A tryptophan on a helix, flanked by methionine and a short proline-bearing loop, was the most distinctive residue of the site on UPF0248 protein A7316_03630, from unclassified Candidatus Altiarchaeales.

The target sequence was: MGKIDFEKEVMEKDALNRIMWDPKLNPDDFEICYADRSELKRVNFSDIRVDGDFMVMGDKIIPVHRIRKIIRKGRVVWDKRRV

The starting binder, a nanobody, was: QVQLQESGGGLVQPGGSLRLSCAASGRVFSDDVMSWFRQAPGKEREFVATASGSGGSAFYADSVQGRFTVSRDNAKNTVYLQMNSLKPEDTAVYYCAIRQKDSSGRWKWYWGQGTQVTVSS

Computed backbone of the complex, before any changes:
């Protein structure tokens, strides 16, 4: 049912890096869901910069361990709960 | 526009080593993802290794894991590929590639001209 699976990428950072290094993937197709206190928020991957263990989005700096899901073209391809 | 120049290819015996270099010039940023690909005659171009721009992480294709090491010198805008325990199956043209946004804001791969690696007795 789901099509693309980041099965080998256990850590958030590994999944983010695969978006950029995998030639079969277009980074413009991805969204990142992250926890912001009691809310889940969504951001386009093209609007963030990964800096070590953090995502930088304008003035915001969010730890990558807050990522809950990664979505490609409307389908979840990585989910933190999957472990 | 970014330009990539590979060097260090050559002829080597099985079990030998080579070190490839890729110098990037023009439009280069320290957080750009720089990668190595290879293409053998009659085959599709395949991923070999990447040096992530953030955190200094490296990723490898299964076929080269443990034998190849990628490293990066951001001061020189240069990425390296140390290839050890070379096998005839590693024979290919090796390409350096960088992933950047084009003028319309879309992500693209930009490629060097390639350097030939031949592993043969």
């Amino acid at each position: 049912m789901g099509k693309i699976d980041f099965e080998k990428e256990v850590m958030e950072k590994d999944a983010l890096n695969r978006i950029m290094w995998d030639p079969k993937l277009n980074p413009d197709d991805f969204e990142i869901c992250y926890a912001d206190r009691s809310e889940l928020k969504r951001v386009n991957f093209s609007d963030i910069r990964v800096d070590g263990d953090f995502m930088v989005m304008g003035d915001k700096i969010i730890p990558v361990h807050r990522i809950r899901k990664i979505i490609r073209k409307g389908r979840v391809v990585w989910d933190k709960r999957r472990v | 526009q970014v330009q990539l120049q590979e060097s260090g290819g050559g002829l080597v015996q099985p079990g030998g080593s080579l070190r490839l270099s890729c110098a990037a010039s023009g439009r280069v940023f320290s957080d750009d993802v720089m990668s190595w690909f290879r293409q053998a005659p009659g085959k599709e171009r395949e991923f070999v290794a990447t040096a992530s721009g953030s955190g200094g992480s490296a990723f490898y294709a299964d076929s080269v894991q443990g034998r190849f090491t990628v490293s990066r010198d951001n001061a020189k805008n240069t990425v390296y590929l140390q290839m050890n325990s070379l096998k005839p199956e590693d024979t290919a043209v090796y390409y350096c590639a960088i992933r950047q946004k084009d003028s319309s804001g879309r992500w693209k791969w930009y490629w060097g001209q390639g350097t030939q690696v031949t592993v043969s007795s």

Numbering runs sequentially along each chain, not by an antibody scheme. All structures and effects on binding were computed, and are plausible estimates rather than measurements.

The first step tried F59L, and predicted binding dropped. In the binder's CDR2, Phe59 had rested against target Asn17 and Trp21, whereas leucine reached only Trp21. The smaller side chain probably covered too little of the helix, and the starting design remained the current lead.

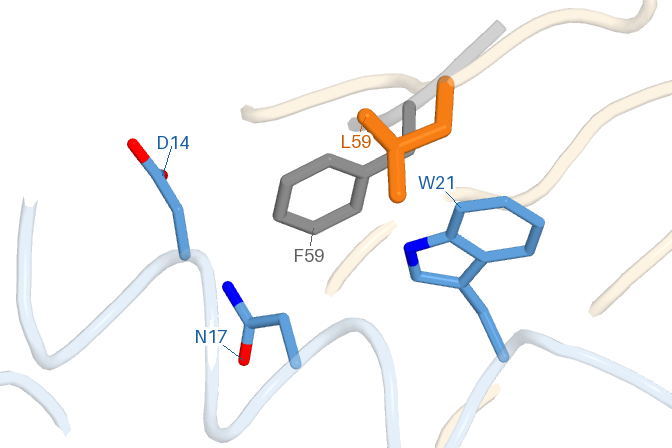
F59L is shown with the old side chain gray, the new one orange, and target Asp14, Asn17 and Trp21 blue. Dashes in these pictures mark polar contacts in a single prediction; the text goes by what most predictions agree on, which may be fewer bonds.

The variant carrying D31G and R99W, modelled with the target, was seemingly a far weaker binder and could not be placed reliably. Asp31 in CDR1 had only grazed target Arg49, but Arg99 in CDR3 had hydrogen-bonded to the target backbone at Ile19, Met20 and Leu25. Tryptophan cannot reproduce arginine's fan of donors, making that swap the likelier cause.

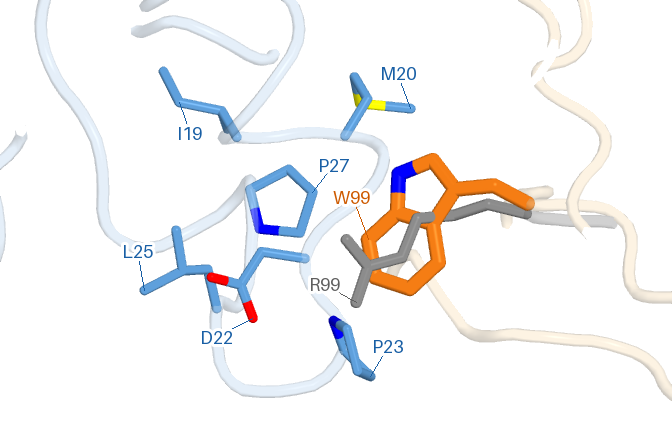
R99W is laid onto the earlier pose, beside target Ile19, Met20, Leu25 and Pro27.

D31S with W109I could be called neutral for predicted binding. Isoleucine in CDR3 kept the contact with target Pro23 but gave up Trp21, while binder Ser31 settled against target Arg49. Gains and losses may have cancelled, and neither swap was kept.

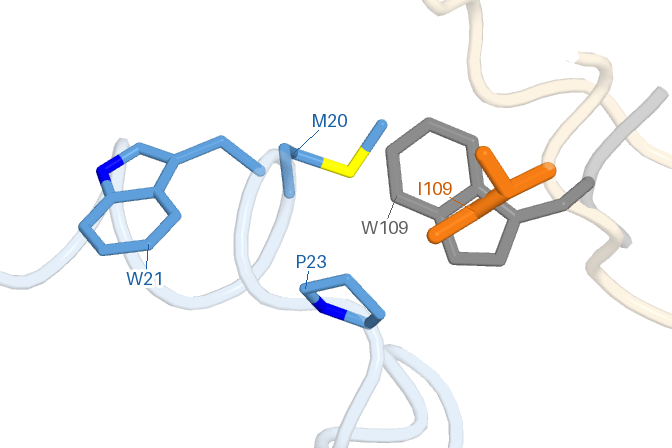
W109I is shown with target Met20, Trp21 and Pro23.

When G55L was tried, binding held steady in the model. Neither glycine nor leucine at this CDR2 position made lasting contact with the target, so the added bulk apparently had nothing to cover. Glycine was retained.

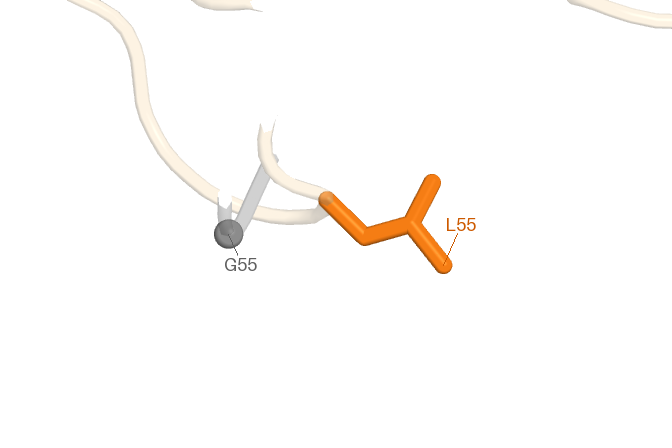
G55L is shown with the old binder laid onto the new pose and no target residue close enough to draw.

Modelled in complex, the V33S and F59M variant appeared to bind more weakly. Val33 in CDR1 had leaned on target Met20, which serine scarcely reached. Methionine at 59, like leucine, kept target Trp21 but lost Asn17. Either loss could have mattered, and the pair was discarded.

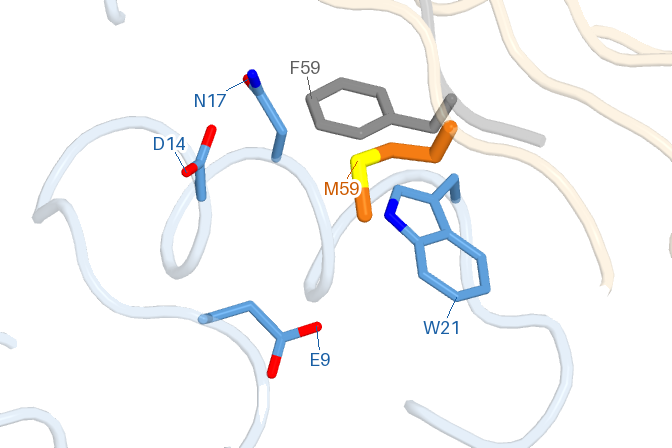
F59M is shown near target Asp14, Asn17 and Trp21.

The CDR3 pair K101R and W109F was a predicted winner and became the current lead. Lys101 had bonded to the backbone of target Ser46; arginine still bonded to that residue and added a salt bridge to target Asp28. Binder Phe109 lay across target Trp21, Asp22 and Pro23, where tryptophan had missed Asp22. Both charge pairing and ring fit plausibly helped, although binder Phe59 slipped off target Asn17.

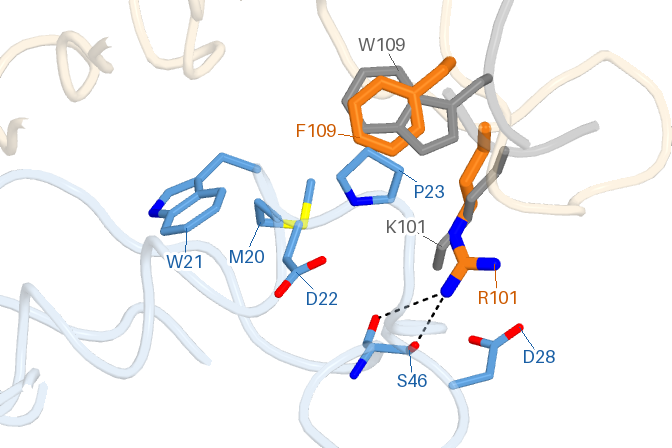
W109F and K101R are shown with target Trp21, Asp22, Pro23, Asp28 and Ser46.

The next step tried V33T, and computed binding rose. Binder Val33 by then only brushed target Asn17, whereas threonine, similar in size but bearing a hydroxyl, sat against target Met20. Binder Arg99 also gained hydrogen bonds to the target backbone at Met20 and Asp22. Closer seating here may have outweighed the loss of salt bridges to target Lys8 and Arg49. The swap was carried forward.

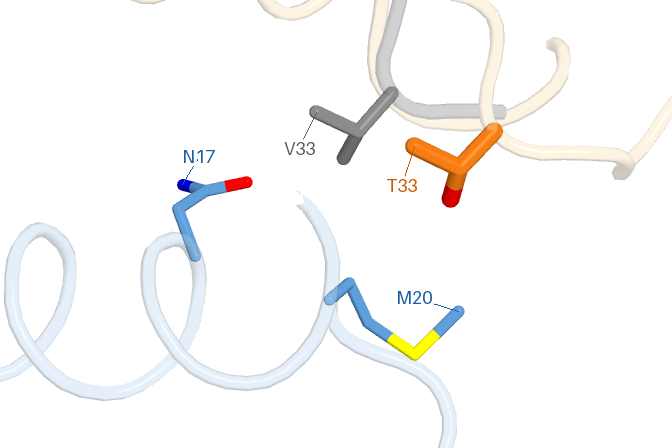
V33T is shown with target Asn17 and Met20.

The modelled F59N variant was seemingly no different as a binder and was not adopted. In the current lead, Phe59 lay against target Lys13 and Asn17. Asparagine preserved the Asn17 contact, unlike leucine or methionine earlier, and hydrogen-bonded to target Asp14, perhaps compensating for the missing ring.

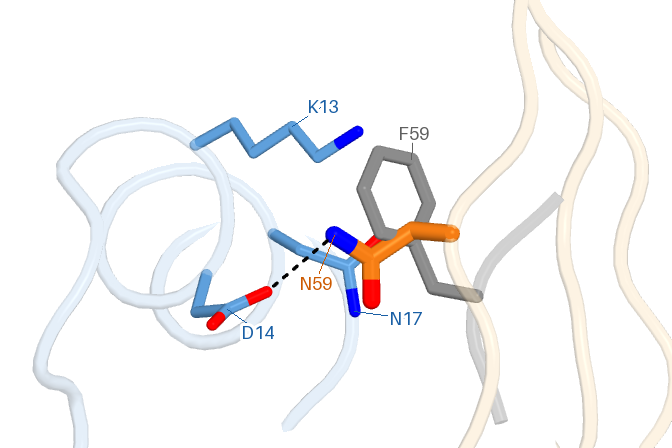
F59N is shown with target Lys13, Asp14 and Asn17.

R99Q with W107F lost heavily in predicted binding, gave no dependable pose and was rejected. Both original CDR3 residues had covered target Met20 and Pro27, with Arg99 bonding to the target backbone and Trp107 to target Asp28. Glutamine is shorter than arginine and uncharged, and phenylalanine lacks tryptophan's ring donor, so either swap could have been responsible.

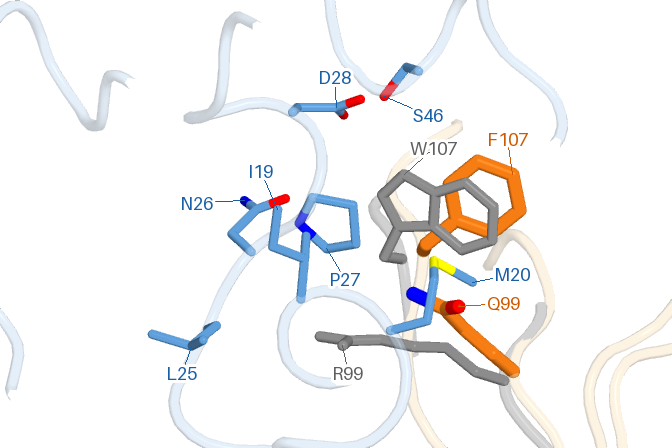
R99Q and W107F are laid onto the earlier pose, beside target Met20, Leu25, Pro27 and Asp28.

F59W and F109A were tried together, and predicted binding fell steeply, leaving the binder's position uncertain. Alanine removed the ring that had spanned target Trp21 to Pro23, while tryptophan may have crowded the helix at target Lys13 and Asn17. Their effects could not be separated, and neither was kept.

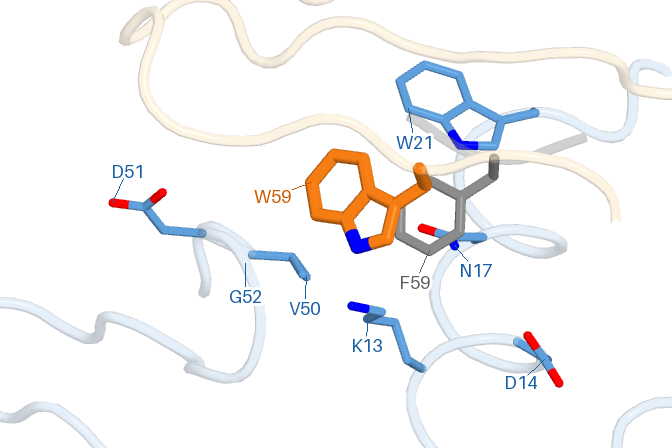
F59W is shown among target Lys13, Asp14, Asn17 and Trp21.

The R101E variant, as modelled, seemed a much weaker binder. The salt bridge to target Asp28 gave way to a close approach of negative charges, and binder Arg99 lost its bond to the backbone of target Met20. Repulsion was the natural inference, and arginine stayed.

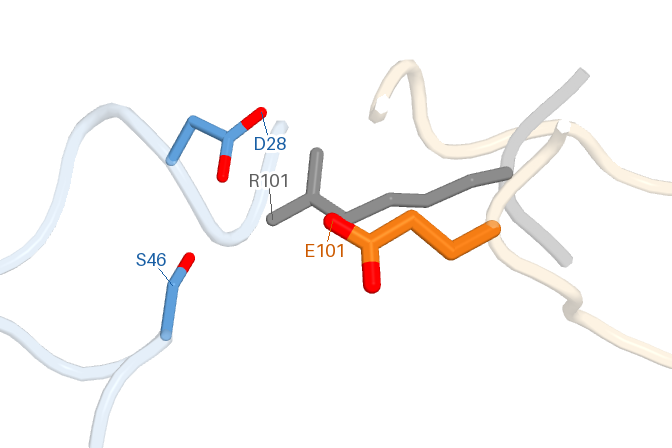
R101E is shown with target Asp28 and Ser46.

T50N counted as a winner for predicted binding and joined the current lead. Thr50 in CDR2 had touched target Trp21; asparagine instead hydrogen-bonded to target Asn17, while binder Thr33, Ser35 and Phe37 closed around the tryptophan. Similar packing had appeared with F59N without benefit, which suggested that the new hydrogen bond contributed.

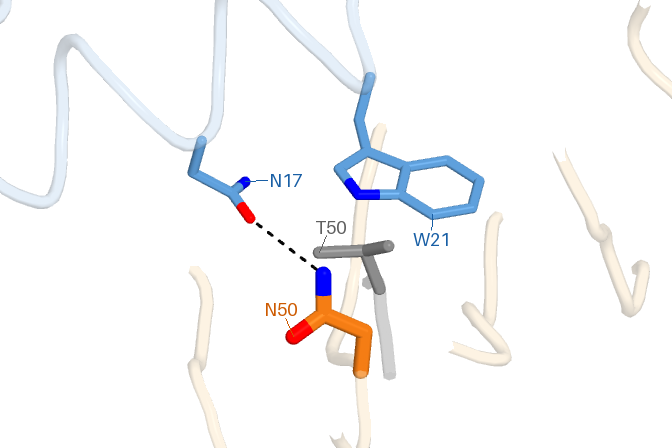
T50N is shown with target Asn17 and Trp21.

With S52Y, binding dropped sharply in the model. Ser52 in CDR2 had hydrogen-bonded to target Asp51. Tyrosine bonded to target Asn17 instead and spread over Val50, Asp51 and Gly52, but binder Thr33 and Ser35 left target Trp21. The bulky ring may have displaced the central packing, and serine was retained.

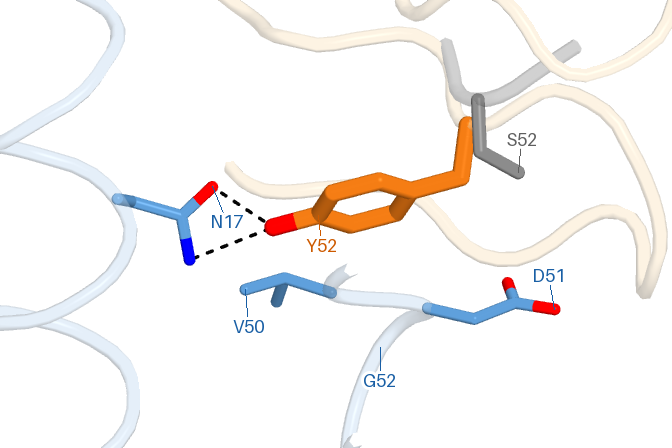
S52Y is shown with target Asn17, Val50, Asp51 and Gly52.

The F109W reversion, modelled in complex, appeared to bind far more weakly and was set aside. Tryptophan added target Met20 to phenylalanine's contacts with Trp21 and Pro23, yet binder Thr33, Ser35 and Phe37 all lost target Trp21. The larger ring, accommodated in the starting design, presumably no longer fitted the rearranged interface.

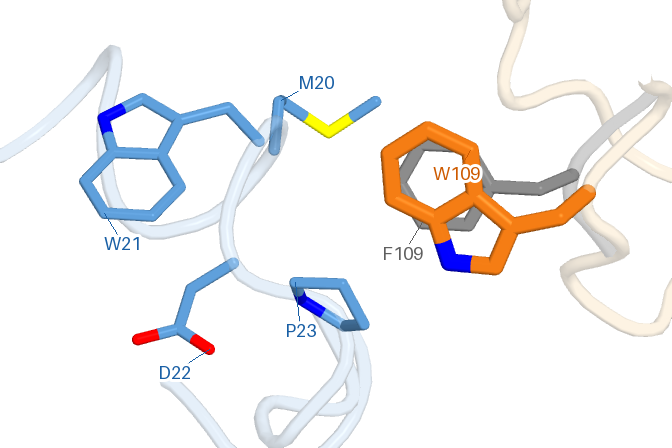
F109W is shown with target Met20, Trp21, Asp22 and Pro23.

F109V was a loser for predicted binding, though by a smaller margin, and was not kept. Valine held target Pro23 but not Trp21, which also parted from binder Thr33 and Ser35. It preserved hydrophobic character but probably lacked the ring's reach.

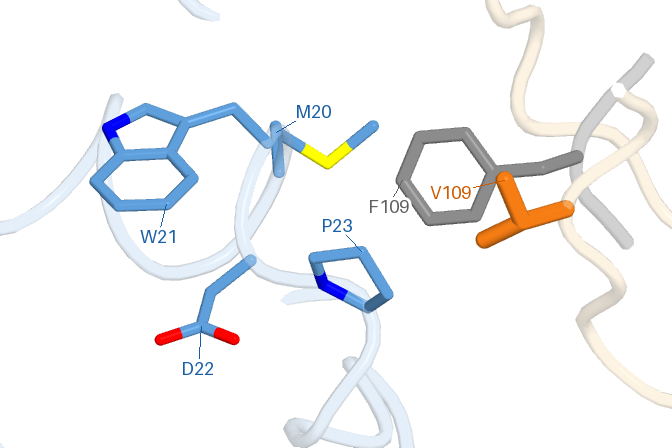
F109V is shown beside target Met20 through Pro23.

When F109N was tried, computed binding fell far below that of the current lead, which stood. Asparagine likewise touched only target Pro23, and the salt bridge from framework Glu44 to target Lys24 disappeared. A polar amide likely suited this nonpolar patch even less than valine did.

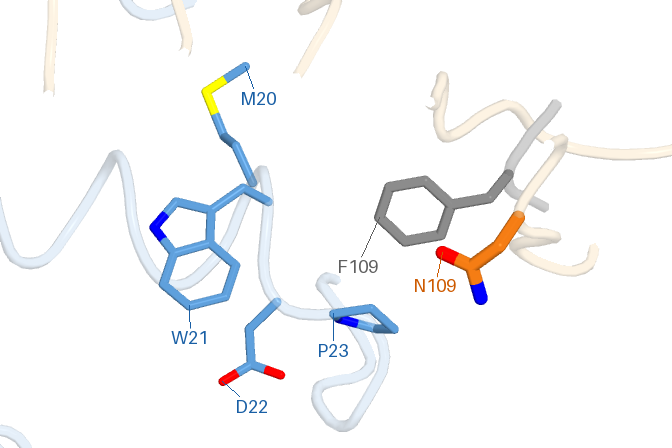
F109N is shown with target Trp21, Pro23 and their neighbours.

The modelled R101S variant was seemingly a far weaker binder and was discarded. Serine lost the salt bridge to target Asp28 and found no stable partner, while packing around target Trp21 loosened. Since serine introduces no repulsion, the result implied that arginine's attraction was itself valuable.

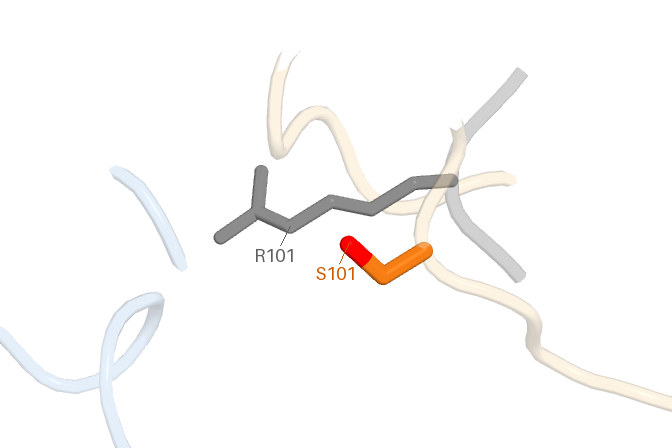
R101S is shown with the old binder laid onto the new pose and no target residue near enough to draw.

The best design overall carried V33T, T50N, K101R and W109F. It was predicted to bind far better than the starting nanobody, with a confidently modelled interface.

Its sequence was: QVQLQESGGGLVQPGGSLRLSCAASGRVFSDDTMSWFRQAPGKEREFVANASGSGGSAFYADSVQGRFTVSRDNAKNTVYLQMNSLKPEDTAVYYCAIRQRDSSGRWKFYWGQGTQVTVSS

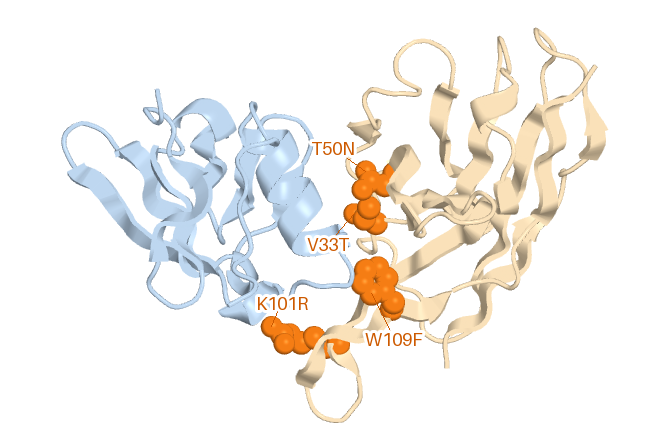
The final complex is shown with the target pale blue, the binder pale orange and the changed side chains as orange spheres.

Taken together, the predictions favored a binder that enclosed target Trp21 with small side chains at 33 and 35 and phenylalanines at 37, 47 and 109. In CDR3, they favored Arg99 donating hydrogen bonds to the target backbone, Trp107 covering target Met20 and Pro27, and a long, positive side chain at 101 facing target Asp28, although 99 and 107 were only ever changed in paired swaps. In CDR2, compact polar residues at 50 and 52 suited target Asn17 and Asp51, and binder position 59 accepted phenylalanine or asparagine, both of which reached the same target asparagine. The predictions disfavored an acidic or short residue at binder position 101, a bulky ring at 52 and, once target Trp21 was enclosed, a larger, smaller or polar replacement for binder Phe109. Added contacts brought no predicted benefit when they came at the expense of that enclosure.